Client: The target is a DUF6894 domain-containing protein from Methylobacterium: MPRYYFDIDRGYSLIDNSGMVLHDGKHAHHEALQRAAEFACDANNLRSPGAIVVTVRDGPQSILLTVRLVCVVEGQDLPLGASAP

The starting nanobody, numbered sequentially along its chain, is: QVQLVESGGGLVQPGGSLRLSCAASGFTSSLKNMAWFRQAPGKEREGVSWLYLKYGLTTYVDSVKDRFTISRHNANNTVYLQMNMLKPEDTAIYYCAASRSGEISPKPEEYPYWGQGTQVTVSS

Structure prediction before any mutation:
């Protein structure tokens, strides 16, 4: 069974040097989605512009797929302390 | 409460190696990241290396990339910093820090838990 590596980028890059042995790329896809969701559960990871990006590698420089999770806040731009929605 | 204790500092010649340890104790189960910071004389405390604990993910400042390696011992919440090819500019007090936040930060004020520090001196 192949080993897959899950790097996370959120304005800075967190590199996975350990990896995880999984049955195939479909299981790696599911794991990437789950890690993106877990990172998003911490609101601190959502407060900057940009995305949570999980890159799945099946080798040192071999990218299998990328998951991009984007949080979009729509509404009125407000000063600190104001209530809008 | 979380207590962090650093060890492994010392005097080493340029090009030498040291391995720092940070033992975490207390209520450690909700810690999400641990980091190494350092403070040279007359300078502000700066981040060096970070470890996101759940998945073992790492990042480093550019000045130590490929020379320093952060790692952990799975069984006892001990984090290590292997420092190779040491230079005089690496001379500093090295501090272990920890946070319950999933956000990696270069800012010392984002870290609520700190050790007492261990001195690293790189000199002939």
């Amino acid at each position: 069974m192949p080993r897959y590596y899950f790097d996370i980028d959120r304005g800075y890059s967190l590199i996975d040097n350990s990896g995880m042995v999984l049955h195939d790329g479909k299981h790696a896809h599911h794991e990437a989605l789950q890690r993106a969701a877990e990172f998003a559960c911490d609101a601190n990871n959502l407060r900057s512009p940009g995305a949570i990006v999980v890159t799945v590698r099946d080798g040192p420089q071999s990218i299998l797929l990328t998951v991009r999770l984007v949080c979009v806040v729509e509404g009125q731009d407000l000063p600190l302390g104001a209530s809008a929605p | 409460q979380v207590q962090l204790v650093e060890s492994g500092g010392g005097l080493v010649q340029p090009g030498g190696s040291l391995r720092l340890s940070c033992a975490a104790s207390g209520f450690t189960s909700s810690l999400k990241n641990m980091a190494w910071f350092r403070q040279a004389p007359g300078k502000e405390r700066e981040g060096v290396s970070w470890l996101y604990l759940k998945y073992g993910l790492t990042t480093y400042v550019d000045s130590v990339k490929d020379r320093f390696t952060i790692s952990r011992h799975n069984a006892n919440n001990t984090v290590y910093l292997q420092m190779n090819m040491l230079k005089p500019e690496d001379t500093a007090i090295y501090y272990c820090a920890a946070s319950r936040s999933g956000e990696i930060s270069p800012k010392p004020e984002e870290y609520p838990y700190w050790g007492q520090g261990t001195q690293v001196t790189v000199s002939s």

Consultant: All structures and outcomes here come from computational prediction, not from measurement.

Client: What does the first trial, Y55L/T59E, do?

Consultant: Both edits are in the binder's CDR2. Y55 rests on target R35 and hydrogen-bonds to E38, both helical residues, while T59 bonds to the backbone of target S13 and touches L14. The result is a large predicted loss. No reliable pose emerges, so there are no new contacts to interpret, and the starting design remains the current lead.

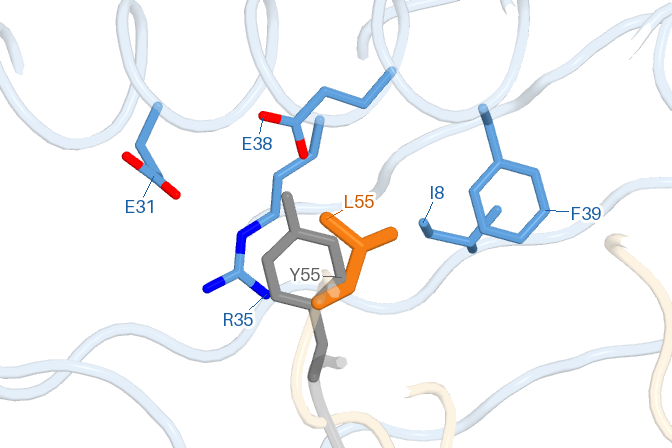
Y55L near target R35, E38 and F39, with the old side chain gray, the new one orange and target residues blue. These views use one predicted model apiece and draw its polar contacts as dashes; the text follows the consensus of the predictions, so the two can differ.

Client: And G56N/G102N?

Consultant: G56 in CDR2 only grazes target I15, and G102 in CDR3 makes a backbone hydrogen bond to target D42. This is a predicted gain, and the pair becomes the current lead. N56 bonds through its backbone to target N17 and also bonds to S18, while N102 bonds to the backbone of target E38. Amides can supply polar contacts that glycine cannot, so either edit may be responsible.

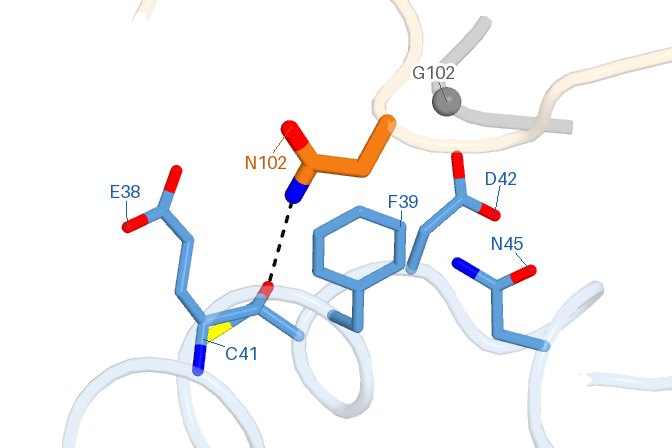
G102N with target E38, F39, D42 and N45.

Client: How about T59S/S99A?

Consultant: T59 sits against target S13 and L14, and S99 in CDR3 has no lasting contact. The prediction is essentially unchanged, so neither edit is kept. S59 retains the bond to the target S13 backbone but leaves L14, A99 stays out of contact, and binder N56 loses its bonds to target N17. Serine's hydroxyl seems an adequate substitute for threonine's.

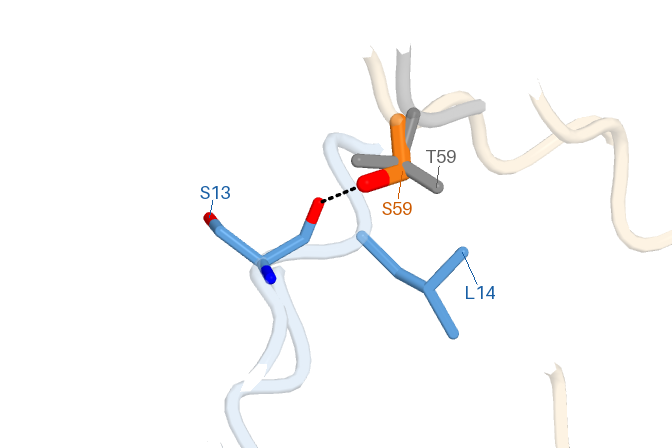
T59S beside target S13 and L14.

Client: What happens with T59S/E103I?

Consultant: Alongside the same threonine edit, this replaces E103 in CDR3, which leans on target N44 and hydrogen-bonds to it. The predicted result is about level, and the current lead stays. I103 lies against target D42, N44 and N45, while binder N56 again lets go of target N17. The new packing may offset the lost bonds.

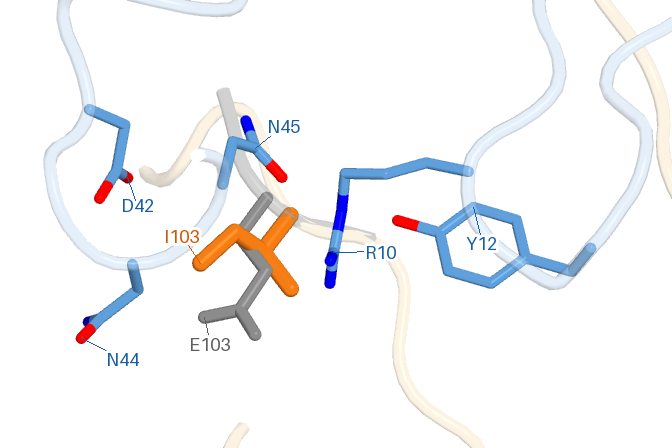
E103I among target D42, N44 and N45.

Client: What about Y52N/Y55E?

Consultant: Both CDR2 tyrosines hydrogen-bond to target E38, with Y52 also resting on target F39 and Y55 on R35 and E38. A large predicted loss follows, with no dependable pose. Removing two rings and placing an acid near target E38 could explain it, but there are no contacts to confirm that.

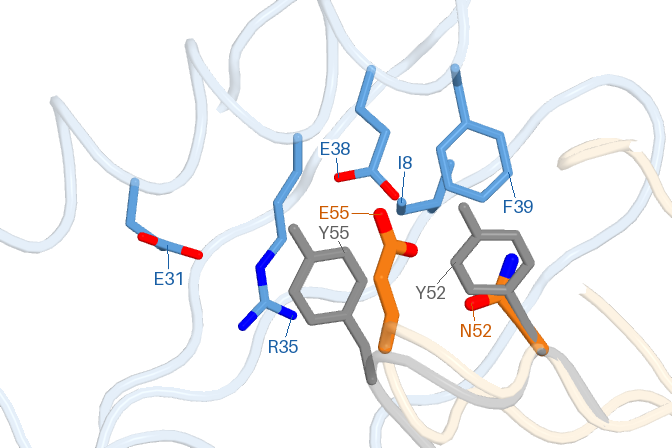
Y52N/Y55E laid onto the earlier design's pose, near target R35, E38 and F39.

Client: And K54E/Y55F?

Consultant: K54 in CDR2 forms a salt bridge with target E38, which also accepts a hydrogen bond from Y55. The pair brings a large predicted loss. F55 still covers target R35 and E38 but has no hydroxyl to offer, and E54 puts negative charge beside E38. Binder N56 also loses target N17. Repulsion and the missing bonds probably add up.

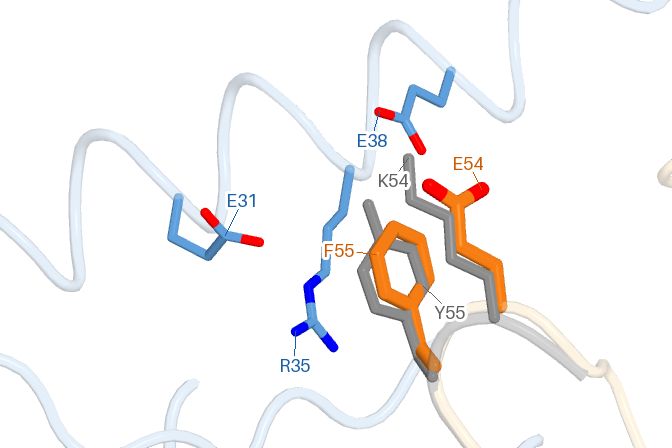
K54E/Y55F facing target E31, R35 and E38.

Client: How does N33Q/N56G fare?

Consultant: N33 in CDR1 has no stable contact, whereas N56 bonds to target N17 and S18. It comes out as a predicted loss. Q33 stays clear of the target, G56 merely brushes target I15, and binder T58 loses its bond to target N17. That points to the asparagine at 56 as useful, though the edit is not tested alone.

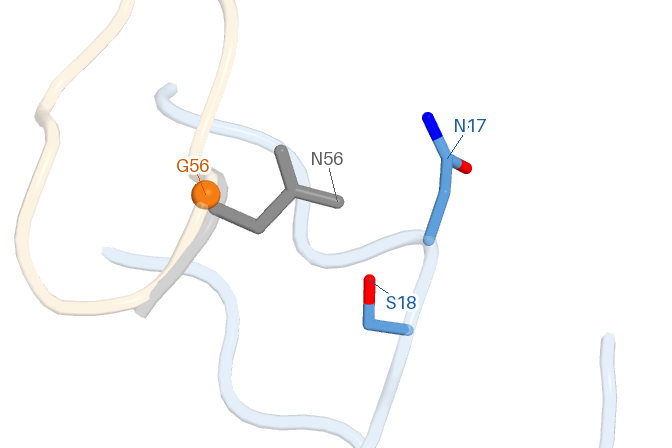
N56G next to target N17 and S18.

Client: What comes of Y52N/T59A?

Consultant: Y52 engages target E38 and F39, and T59 engages target S13 and L14. This is a predicted loss too. N52 hardly reaches F39, and A59 hardly reaches S13 or L14. The smaller side chains likely leave both patches poorly covered, even though binder N102 picks up target F39.

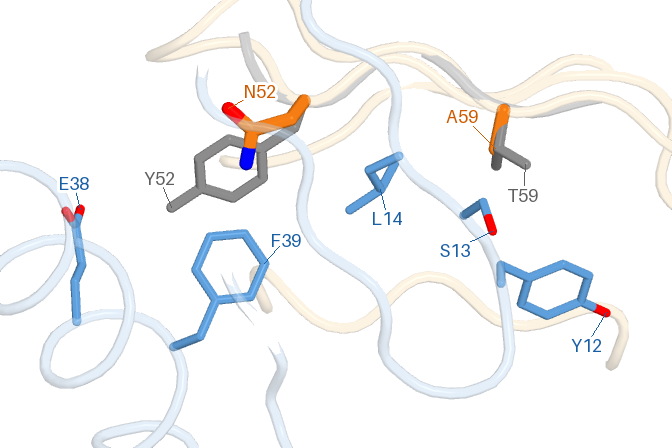
Y52N/T59A with target S13, L14, E38 and F39.

Client: And Y55F/S101Y?

Consultant: Y55 hydrogen-bonds to target E38, and S101 in CDR3 to target D42. The predicted loss is large. F55 keeps its packing without the bond, and Y101 makes only glancing contact with D42. Two target carboxylates each lose a hydroxyl partner, a plausible cause that cannot be divided between the edits.

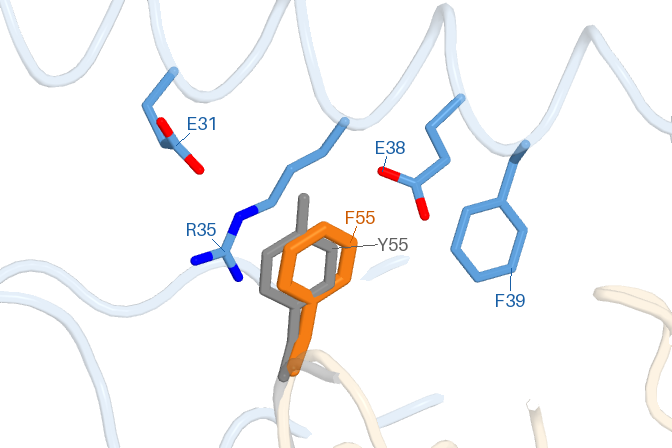
Y55F against target R35 and E38.

Client: What does N102L/E103P do?

Consultant: N102 bonds to the backbone of target E38, and E103 holds target N44. The model returns a large predicted loss. L102 packs against target E38 and F39 and makes backbone bonds to D42 and N45, but P103 scarcely meets the target. Binder S101 loses target D42, and binder N56 loses target N17. Proline may constrain the loop in a way the added contacts cannot repay.

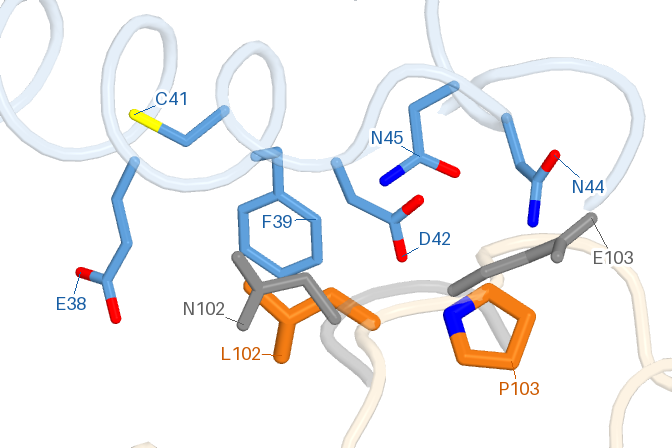
N102L/E103P near target E38, F39, D42, N44 and N45.

Client: How about T59S/S105R?

Consultant: T59 meets target S13 and L14, while S105 in CDR3 has no consistent partner. The pair gives a predicted gain and becomes the current lead. S59 keeps both contacts, and R105 lies against target Y12 and bonds to it through the backbone. Binder N102, E103 and I104 add contacts with target N45, D42 and I8, respectively. Since T59S appeared in two level trials, arginine is the likelier contributor, its long side chain suiting an aromatic face.

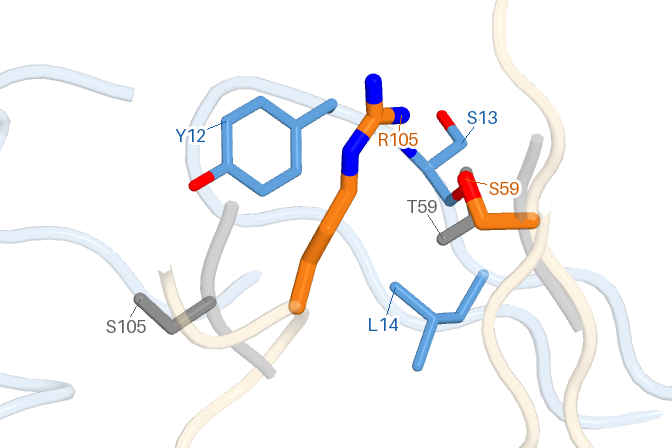
T59S/S105R by target Y12, S13 and L14.

Client: And S59A/I104S?

Consultant: S59 bonds to the target S13 backbone. I104 in CDR3 nestles among target I8, R10, L14, F39 and N45, with a backbone bond to N45. Here there is a predicted loss. A59 touches target Y12 and L14 without a hydrogen bond, S104 makes just a backbone bond to Y12, and binder R105 comes close to the like-charged target R10. Serine is probably too small and polar for this largely hydrophobic patch.

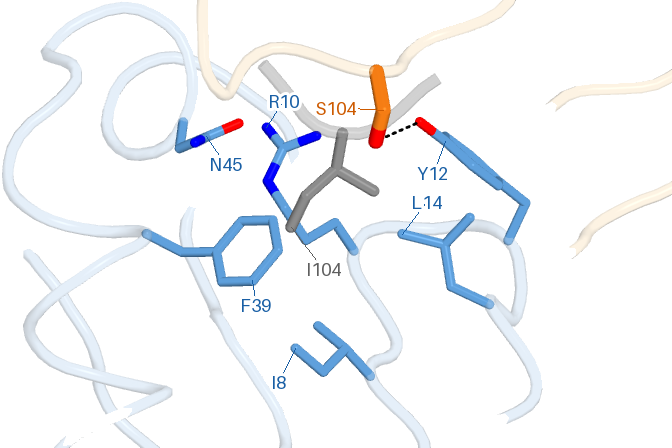
I104S amid target I8, R10, L14, F39 and N45.

Client: What happens with T58F/S101Y?

Consultant: T58 in CDR2 pairs backbone to backbone with target I15 and bonds to N17, and S101 bonds to target D42. The outcome is a large predicted loss. F58 keeps the pairing and covers I15 and N17, but the N17 bond disappears. Y101 only skims D42, and binder E103 loses target D42 and N44. S101Y is shared with an earlier large loss, so bulk at 101 may unsettle CDR3.

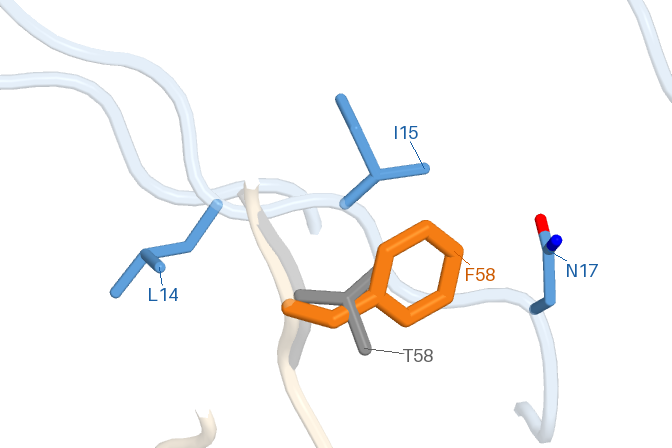
T58F beside target L14, I15 and N17.

Client: What about N33Q/E103I?

Consultant: N33 has no regular contact, while E103 touches and bonds to target N44 and makes a backbone bond to D42. A predicted gain makes this the current lead. Q33 remains out of contact, and I103 packs against D42 and N44. Binder Y52 gains target L14 and binder N102 gains target F39, though both lose their bonds to target E38. Removing an acid near D42 might help, but E103I was in a level trial earlier, so the surrounding sequence or Q33 may matter.

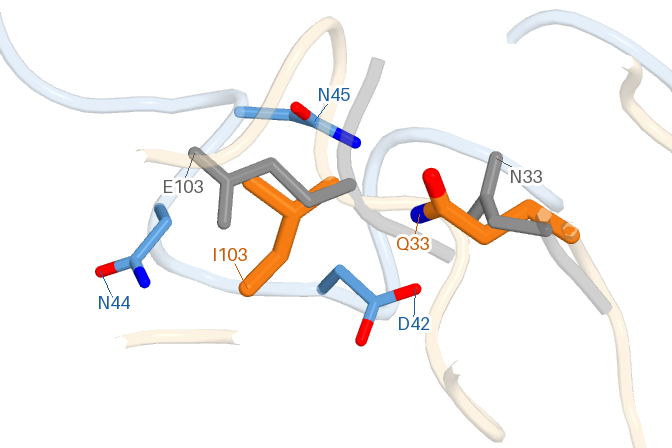
N33Q/E103I, with target D42, N44 and N45 drawn.

Client: And S101I/I104L?

Consultant: S101 now only grazes target D42, and I104 sits on target L14, F39 and N45. This produces a large predicted loss. I101 presses on D42, and L104 keeps the isoleucine's contacts while adding target R10 and I52. Binder I103, however, leaves target D42 and N44. The contacts do not readily explain so large a drop, though bulk at 101 is again a suspect.

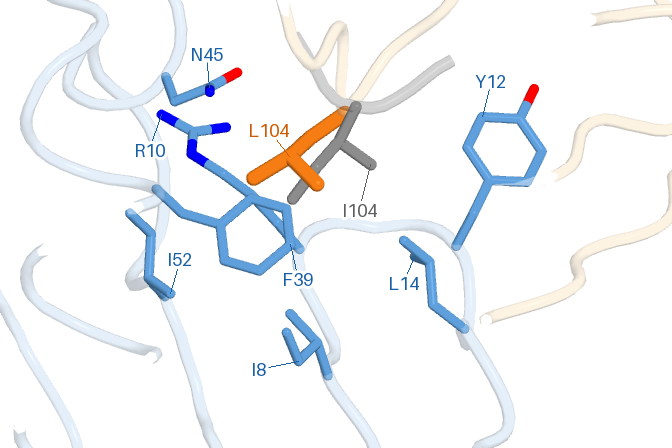
I104L among target R10, L14, F39, N45 and I52.

Client: How does L57Q/S59Q fare?

Consultant: L57 in CDR2 spans target I8, L14, I15, D16 and F39, and S59 bonds to the target S13 backbone. It registers as a large predicted loss. Q57 bonds to the backbone of target F6 and keeps I15 and D16, but gives up I8, L14 and F39. Q59 touches target Y12 instead of S13, and binder N56 loses target N17. A polar amide probably suits that hydrophobic cluster poorly.

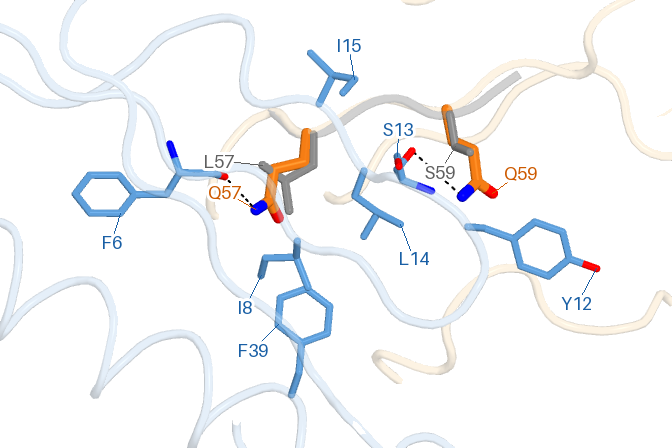
L57Q/S59Q near target F6, I8, Y12, S13, L14 and F39.

Client: What does N102Y/I104E do?

Consultant: N102 touches target F39 and makes backbone bonds to D42 and N45, while I104 covers target L14, F39 and N45. The predicted loss is again large. Y102 moves onto L14, F39 and N45 and bonds to the target R10 backbone. E104 forms a salt bridge with R10 and a bond to target S48. Binder L57 loses target F39, and binder N56 loses target N17. The new polar contacts apparently cannot replace the original fit.

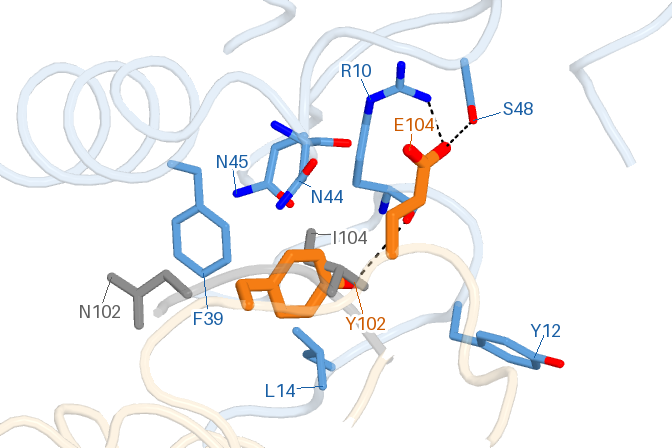
N102Y/I104E with target R10, L14, F39, N45 and S48.

Client: And Y55S/N56D?

Consultant: Y55 lies on target R35 and E38 and bonds to E38, and N56 bonds to target N17 and S18. These edits give a large predicted loss. S55 barely reaches target D16 and R35, and D56 holds S18 but not N17. Serine is likely too short to stand in for tyrosine against the helix.

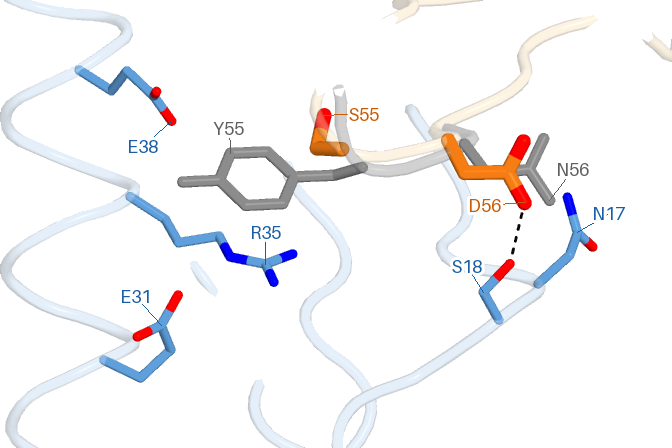
Y55S/N56D near target N17, S18, R35 and E38.

Client: Which design is best overall?

Consultant: The one carrying N33Q/G56N/T59S/G102N/E103I/S105R, a large predicted gain over the start with a confidently modelled interface. Its sequence is: QVQLVESGGGLVQPGGSLRLSCAASGFTSSLKQMAWFRQAPGKEREGVSWLYLKYNLTSYVDSVKDRFTISRHNANNTVYLQMNMLKPEDTAIYYCAASRSNIIRPKPEEYPYWGQGTQVTVSS

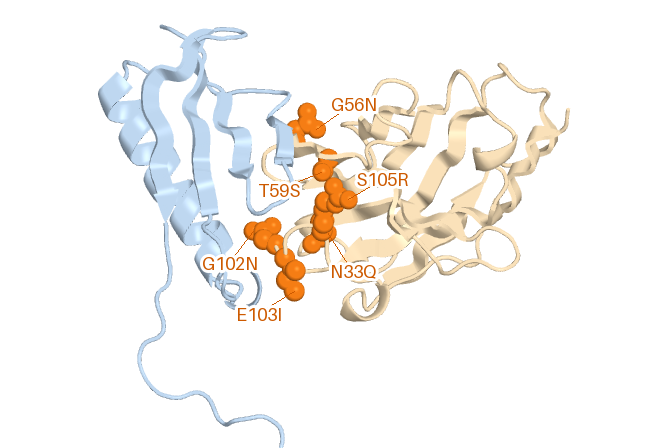
The final complex, with the target pale blue, the binder pale orange and the side chains that differ from the start as orange spheres.

Client: So what does this target want from a binder?

Consultant: The predictions favor a hydrophobic center with polar contacts around it. Binder Y52, L57 and I104 cover target L14 and F39. K54 and Y55 offer target E38 a positive charge and a hydroxyl, and every variant lacking Y55 shows a large predicted loss. Along the target's strand and adjoining loop, the predictions favor asparagine at binder 56 for N17 and S18, threonine at 58 for I15 and N17, and serine or threonine at 59 for S13. In CDR3 they favor a small residue at 101, with N102 and I103 around target D42, N44 and N45, and R105 on target Y12.

They disfavor acids near target E38, polar replacements at binder 57 or 104, a shorter side chain at 52, bulk at 101 and proline at 103. Because the edits come in pairs, each single-position preference remains an inference.